# Reading a minibinder's interface with a VapC toxin

The target is a VapC family toxin of a type II toxin-antitoxin system from Bryobacterales, possibly a single domain of it: MQAFVLDVSACLPWCFEDEFSPLADQALDWAAEGSTLHFPAIWPLEIGNALHQAVRRQRITQEQAGRFLQELGNFLFHIHPPPDLFKLPTLLDLSRRHGLTVYDAAYLDLAMRLALPVATQDEALIRACTGVNVPLVGPTALPPE

The starting design is a 73-residue minibinder: QRIDLPPDSFAGGYLYRYVYREASRVLDYAEERGASDDRLAFVRSIMRRAENREGPPTDLRDELVDFYDRVFR

The predicted pose of the binder on its target:
Amino acid sequence: MQAFVLDVSACLPWCFEDEFSPLADQALDWAAEGSTLHFPAIWPLEIGNALHQAVRRQRITQEQAGRFLQELGNFLFHIHPPPDLFKLPTLLDLSRRHGLTVYDAAYLDLAMRLALPVATQDEALIRACTGVNVPLVGPTALPPE
Amino acid sequence: QRIDLPPDSFAGGYLYRYVYREASRVLDYAEERGASDDRLAFVRSIMRRAENREGPPTDLRDELVDFYDRVFR
Repeated sequence: MQAFVLDVSACLPWCFEDEFSPLADQALDWAAEGSTLHFPAIWPLEIGNALHQAVRRQRITQEQAGRFLQELGNFLFHIHPPPDLFKLPTLLDLSRRHGLTVYDAAYLDLAMRLALPVATQDEALIRACTGVNVPLVGPTALPPE
Repeated sequence: QRIDLPPDSFAGGYLYRYVYREASRVLDYAEERGASDDRLAFVRSIMRRAENREGPPTDLRDELVDFYDRVFR
């Protein structure tokens, strides 16, 4: 029904009982309704690192991290291939123009190419999306805040 | 096409907690605006079911959104 580009910051709260994020809530609602989740190639490494750090800090167990990854696999998703060397100048230009890491630029570039909104809590990526009119997945608060 | 979210899954548990928090905000909002006792009881029913993880959490979320849209939009 819908499709969006999903950043780790917008789905990682799903794993932790003590995190609440209206954006992560909205992203989960769309995923549960059958929206397709789109990820750049860096995303699996980013989520893996985040879960690794959470286990090291004893926020979750190794078994919980594994179960979370299995549960993520139940959603509809598409992990996009990495850019080749010929496409890297485009990412470097986006990084320079918007003050993004190359990793964040990969999210922006993917969203632009697919004409999809981005779900992220990263302020730099939010600002860049706004600057190029890429829609952001926004929380639908009830009532308004 | 909905994705199944078992009550004891990470995603299911997260959605129940989200629905509870939103329903609590809707309850306060409705009380502030003088909503009828029947309307307040409906929202409290959603809160109770979310707290107890009764029924699919996506259904509870839909009930809350439909209530808010019907009453306040």

The site on the target combines nonpolar residues (W14, C15, L28, F68, F75), acidic ones (E17, D25, D29, E33) and a tail carrying L142 and P143. The binder meets it with its opening loop and its first and third helices. Every structure and outcome here is a computed prediction, with no binding measured. Each trial mutates the best design so far and is compared with it.

## 1. What does R17N/Y18D do in the first helix?

The pair is predicted to be harmful and is dropped. Binder R17 lay against target E17 and F20, and binder Y18 against target D25. The mutant has no reliable pose, so its contacts are unknown. Losing a positive charge and adding a negative one may suit this acidic surface poorly.

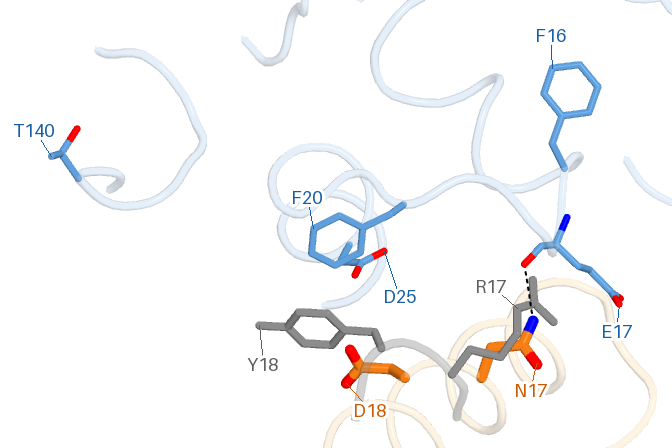
R17N/Y18D near target E17, F20 and D25, with old side chains gray, new ones orange and target residues blue. Here and below, any dashes link polar atoms that lie close in one sampled model; the text follows the consensus of the predictions, so the two can differ.

## 2. How does Y14R fare in the same helix?

It is predicted to be very helpful and is carried forward. The tyrosine hydrogen-bonded to target D25 and the S21 backbone. Arginine still packs against target P13, W14 and L28, but forms a salt bridge with D25 and hydrogen bonds to the backbone of P13, F16 and E19. The gain likely comes from a charged tip that can serve both an acid and backbone carbonyls.

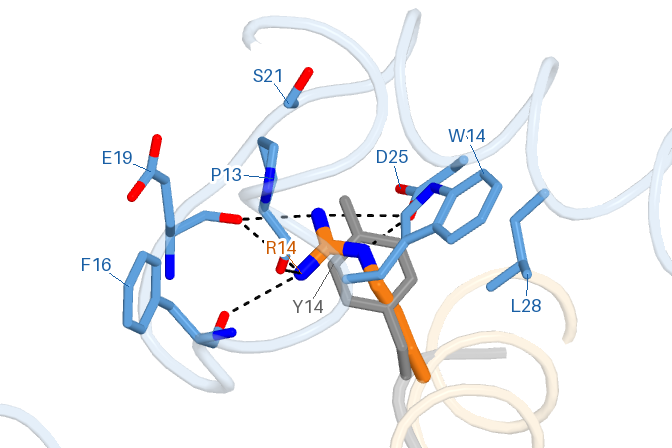
Y14R with target P13, W14, F16, E19 and D25.

## 3. Does R17K make a difference?

The swap is predicted to be harmless, but brings no gain, so R17 stays. Lysine packs against target E17 and forms a salt bridge with it, just as arginine does. Either long, positive side chain seems to serve.

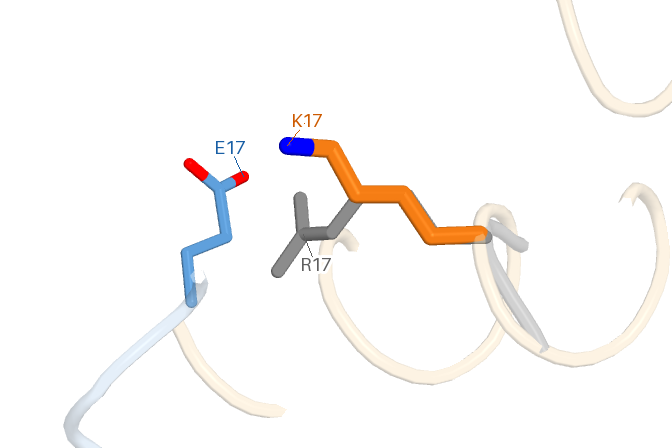
R17K beside target E17.

## 4. What comes of Y18R/V65R?

This pair is predicted to be helpful, and both mutations are kept. Binder Y18 simply rested on target D25. Arginine adds a salt bridge to target D29 and hydrogen bonds to Q26 and the T140 backbone. In the third helix, R65 packs on target L142 as valine did. The new polar contacts suggest position 18 matters, but this trial cannot divide the credit.

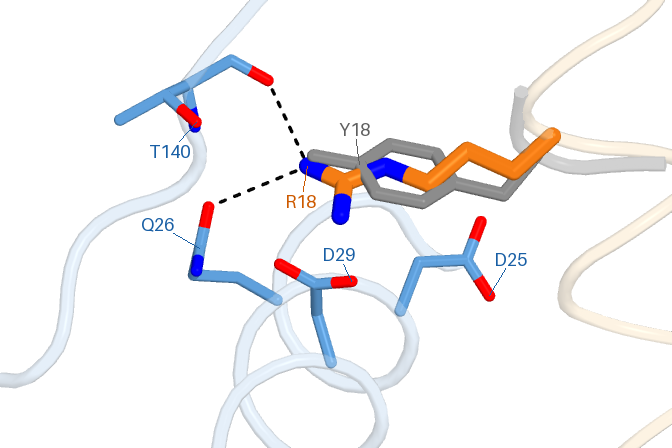
Y18R with target D25, Q26, D29 and T140.

## 5. And A11P, early in the first helix?

The prediction is that it is very harmful, so alanine stays. Proline keeps alanine's contact with target L28 and adds E71, but binder F10 loses target R67 and binder R2 loses its salt bridge to target E33. The rigid ring, with no backbone NH, may distort the helix and shift its neighbours.

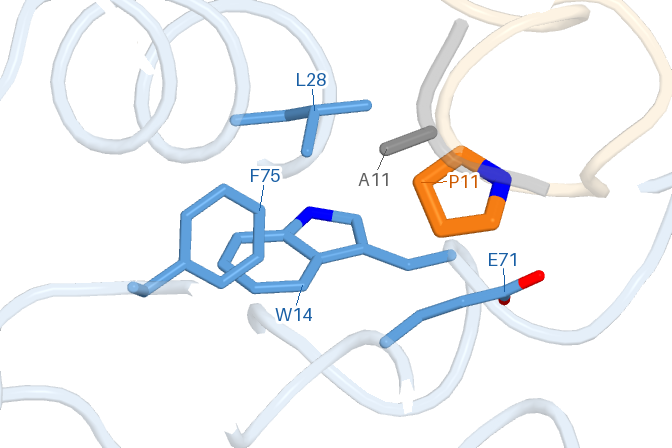
A11P among target W14, L28, E71 and F75.

## 6. What about T58Q in the third helix?

T58Q is predicted to be helpful and joins the design. Threonine only grazes target D29, A32 and E33, and glutamine only grazes the last two. Elsewhere, binder R21 regains a salt bridge with target D25, and binder D62 no longer sits near the like-charged target E33. Any benefit may be indirect, since position 58's own contacts do not explain it.

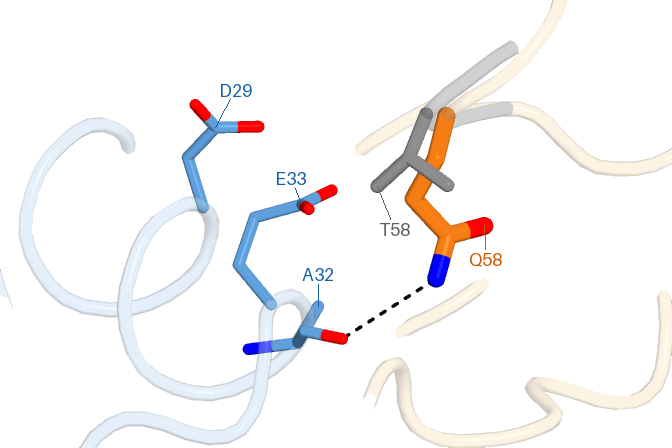
T58Q near target D29, A32 and E33.

## 7. How does the first helix take F10V?

Valine is predicted to be very harmful and is rejected. Phenylalanine packs against target C15, Q64, R67, F68 and E71, with a backbone hydrogen bond to E71. Valine keeps only C15 of these and touches target F16 and E17 instead. It is probably too short to fill the ring's space.

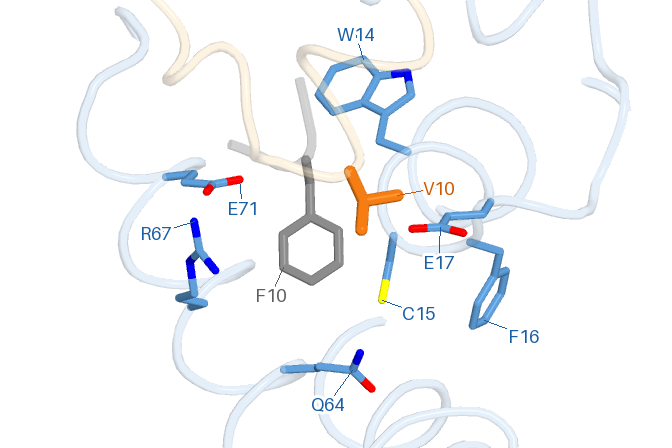
F10V with target C15, F16, E17, Q64, R67 and E71.

## 8. What happens with F10Y/Y68T?

Together they are predicted to be very harmful, and neither is kept. Tyrosine at 10 preserves phenylalanine's contacts. In the third helix, binder Y68 lay on target L142, P143 and P144, whereas threonine makes no lasting contact, and binder R25 also loses ground on that tail. Weaker packing there is a plausible cause, though a cost from the new hydroxyl at 10 cannot be excluded.

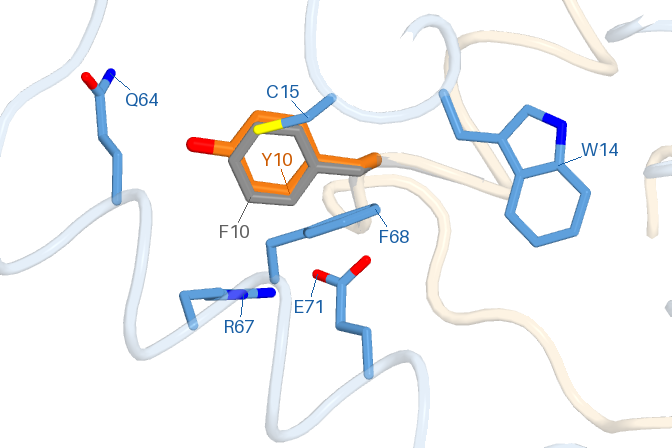
F10Y with target C15, Q64, R67, F68 and E71.

## 9. Where does R18L lead?

Leucine is predicted to be harmful, so arginine remains. It still rests on target D25 but cannot form the salt bridge to D29 or the hydrogen bonds to Q26 and T140. Binder E22 picks up contacts with the target's tail, apparently too little to compensate.

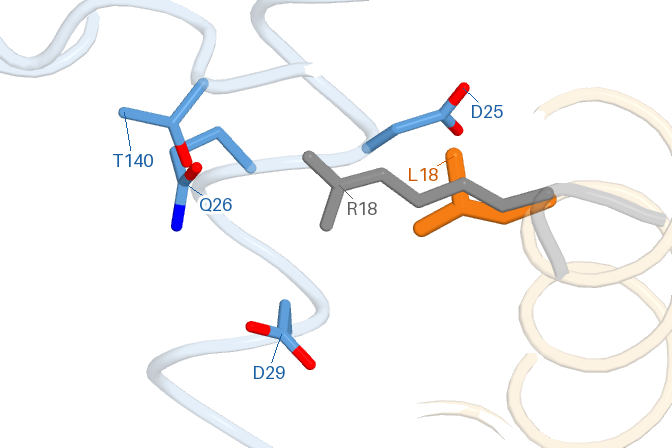
R18L near target D25, Q26, D29 and T140.

## 10. What is the effect of F10Y/R18I?

This combination is predicted to be harmful and is set aside. Tyrosine keeps most of phenylalanine's contacts, losing target Q64. Isoleucine, like leucine, touches only target D25. The missing polar bonds at 18 could account for the result, leaving tyrosine's own effect unsettled.

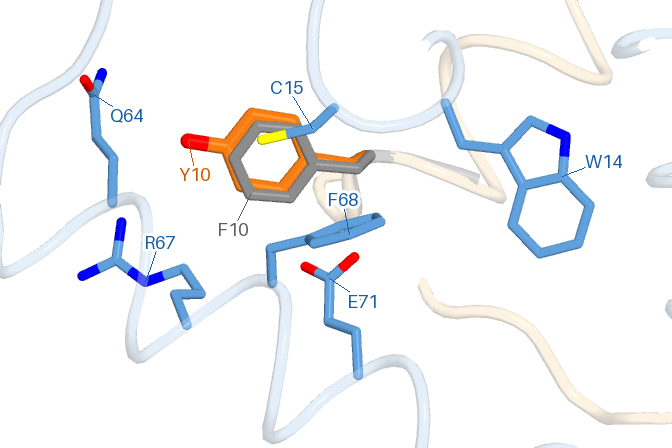
F10Y among target C15, Q64, R67, F68 and E71.

## 11. What if R18Y restores the starting residue?

The reversal is predicted to be harmful, and R18 stays. Tyrosine rests on target D25 without arginine's bonds to Q26, D29 and T140, while binder A11 and L15 lose target L28. Because R65 is still present, this isolates a benefit from arginine at 18, probably through its charge and hydrogen bonding.

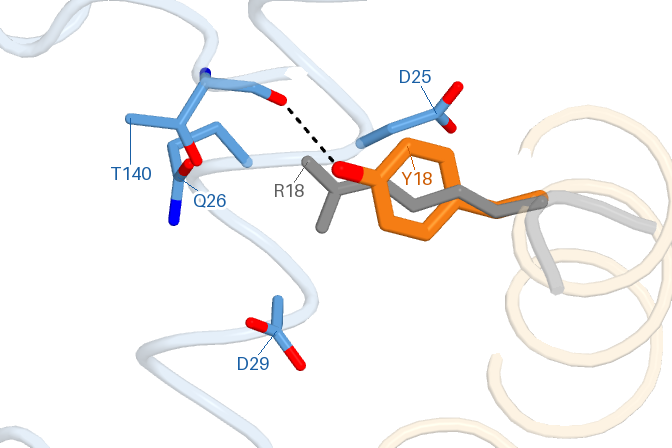
R18Y beside target D25, Q26, D29 and T140.

## 12. How does I3Y/R17H turn out?

It is predicted to be very harmful and goes no further. In the opening loop, tyrosine retains isoleucine's packing on target A32, G34 and F75 and its backbone hydrogen bond to A32. Histidine at 17, shorter than arginine and mostly neutral, lets go of target E17. Binder F10 also shifts away from target C15 and Q64. Either mutation could be responsible.

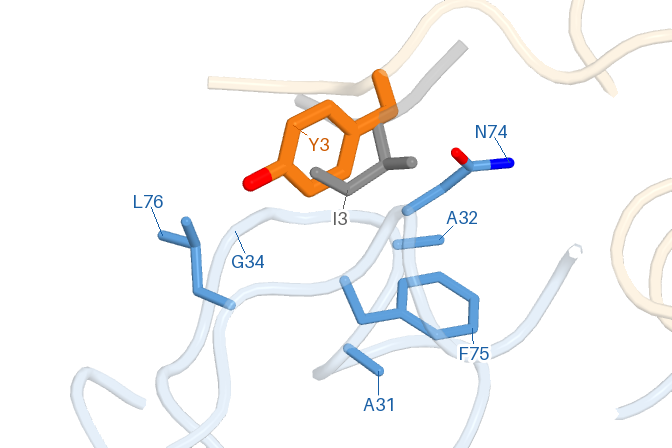
I3Y with target A32, G34 and F75.

## 13. What follows from A11R/Q58H?

These mutations are predicted to be very harmful, and both are discarded. Binder A11 sat against target L28, while Q58 only brushed target A32 and E33. No trustworthy pose emerges for the mutant. A long, charged side chain may not fit alanine's largely nonpolar surroundings, but histidine's share is unknown.

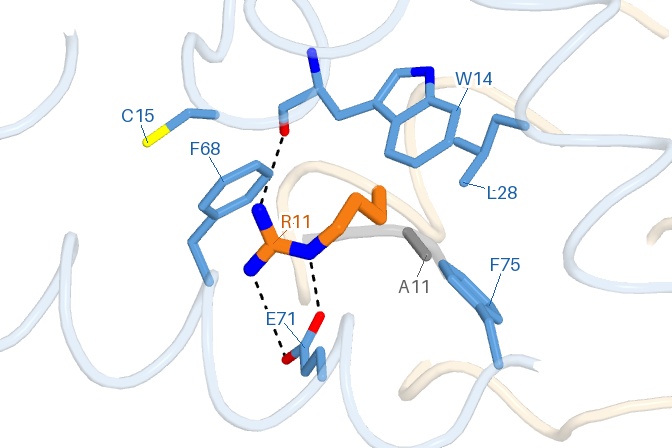
A11R near target W14, L28, F68 and F75.

## 14. Does F10Q change the picture?

Glutamine is predicted to be very harmful, so F10 remains. The backbone hydrogen bond to target E71 survives and another hydrogen bond forms to the C15 backbone, but all of the ring's packing disappears. Taken with valine, this suggests the position needs a broad aromatic surface.

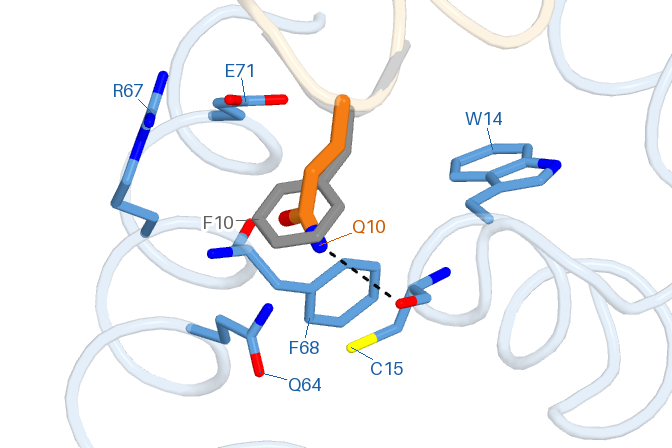
F10Q with target C15, Q64, R67, F68 and E71.

## 15. What does L64A do in the third helix?

The mutation is predicted to be harmful and is not adopted. Leucine packs on target L142, which alanine hardly reaches, and binder R61 loses its salt bridge to target E33. Leucine's bulk may both cover L142 and steady the helix.

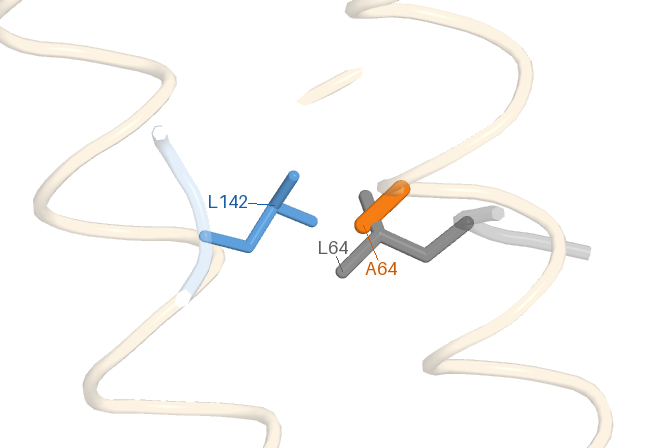
L64A beside target L142.

## 16. How does R14L compare?

It is predicted to be harmful, and R14 is retained. Leucine still packs on target W14 and L28 but gives up the D25 salt bridge and the backbone hydrogen bonds to P13, F16 and E19. Nonpolar contact seems to supply only part of what arginine offers.

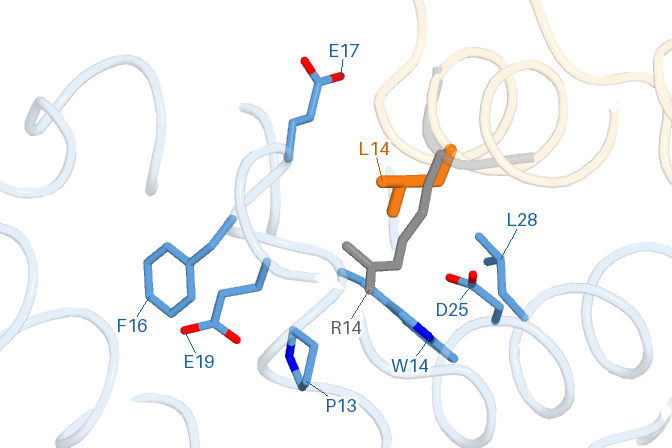
R14L among target P13, W14, F16, E19, D25 and L28.

## 17. What results from P56A/R65V?

The pair is predicted to be harmful and is left behind. Binder loop position 56 has no lasting target contact with either residue. R65, by now salt-bridged to target D29, gives way to a valine that only packs on L142, and binder R61 loses its bridges to target D29 and E33. Those losses may explain the result, though removing proline could also loosen the loop.

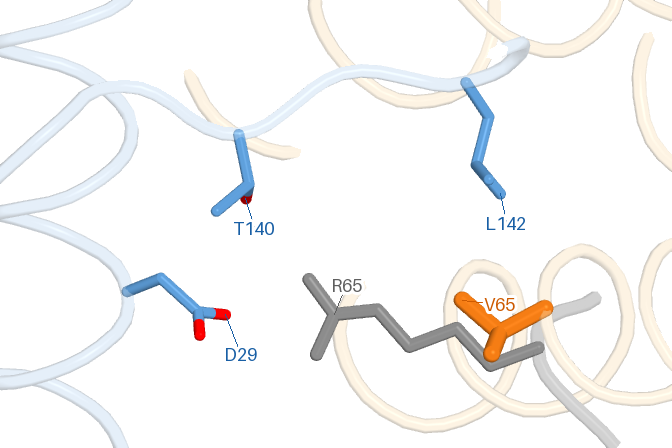
R65V near target D29, T140 and L142.

## 18. And R2H/R14V?

These two are predicted to be harmful, so neither is taken up. Histidine in the opening loop touches target E33 without arginine's salt bridge. Valine at 14, like leucine, keeps only target W14 and L28, and binder F10 shifts. This agrees with the value of R14, but leaves that of R2 uncertain.

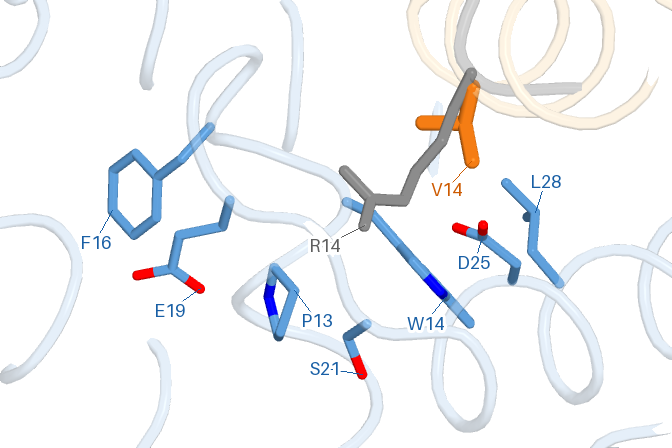
R14V with target P13, W14, F16, E19, D25 and L28.

## 19. What does R25V do in the first helix?

Valine is predicted to be harmful, and the arginine stays. Binder R25 hydrogen-bonds to the backbone of target L142 and P143 and forms a salt bridge with E145. Valine keeps only the packing on P143, which binder Y29 now loses. The tail appears to need polar partners as well as nonpolar cover.

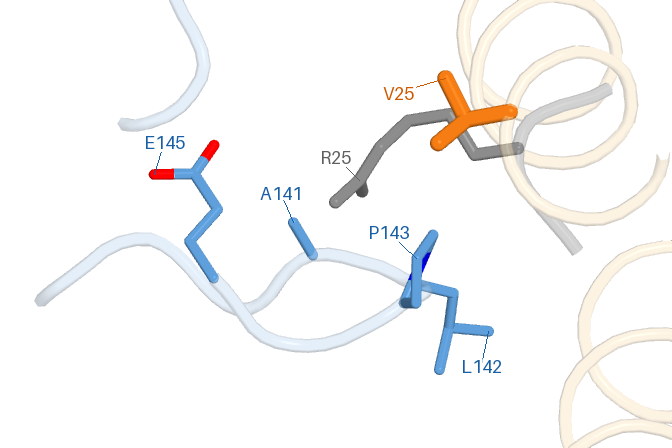
R25V beside target L142, P143 and E145.

## The resulting design

The best design overall carries Y14R/Y18R/T58Q/V65R. It is predicted to be far better than the start, with a confidently modelled interface: QRIDLPPDSFAGGRLYRRVYREASRVLDYAEERGASDDRLAFVRSIMRRAENREGPPQDLRDELRDFYDRVFR

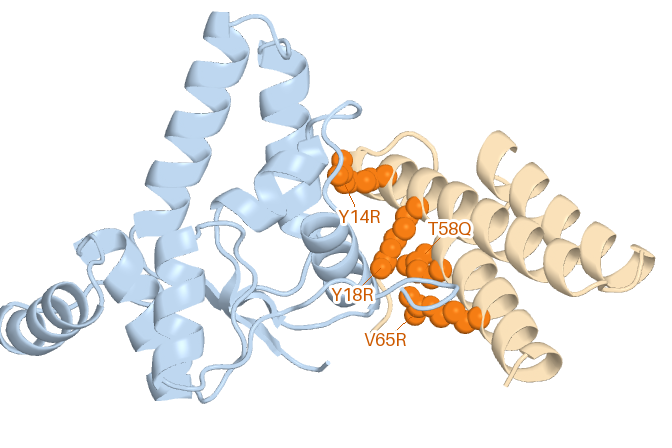
The whole final complex, with the target pale blue, the binder pale orange and the side chains that differ from the start as orange spheres.

## What does this target want from a binder?

The predictions favor arginines that pair with the target's acids while also hydrogen-bonding to its backbone: binder R14 at target D25, R18 at D29 and R25 at E145. Binder R2, R61 and R65 add salt bridges to target D29 or E33, though their separate worth is untested. Binder position 17 accepts arginine or lysine, and glutamine is preferred to threonine at 58 for unclear reasons.

They also favor close packing, with phenylalanine at binder position 10 against target C15 and F68, alanine at 11 against target L28, and leucine at 64 against target L142. Binder Y68 probably helps cover the same tail.

The changes to avoid, by these predictions, are a small or polar non-aromatic residue at binder position 10, proline at 11, a shorter side chain at 64, and nonpolar replacements for the arginines at 14, 18 and 25.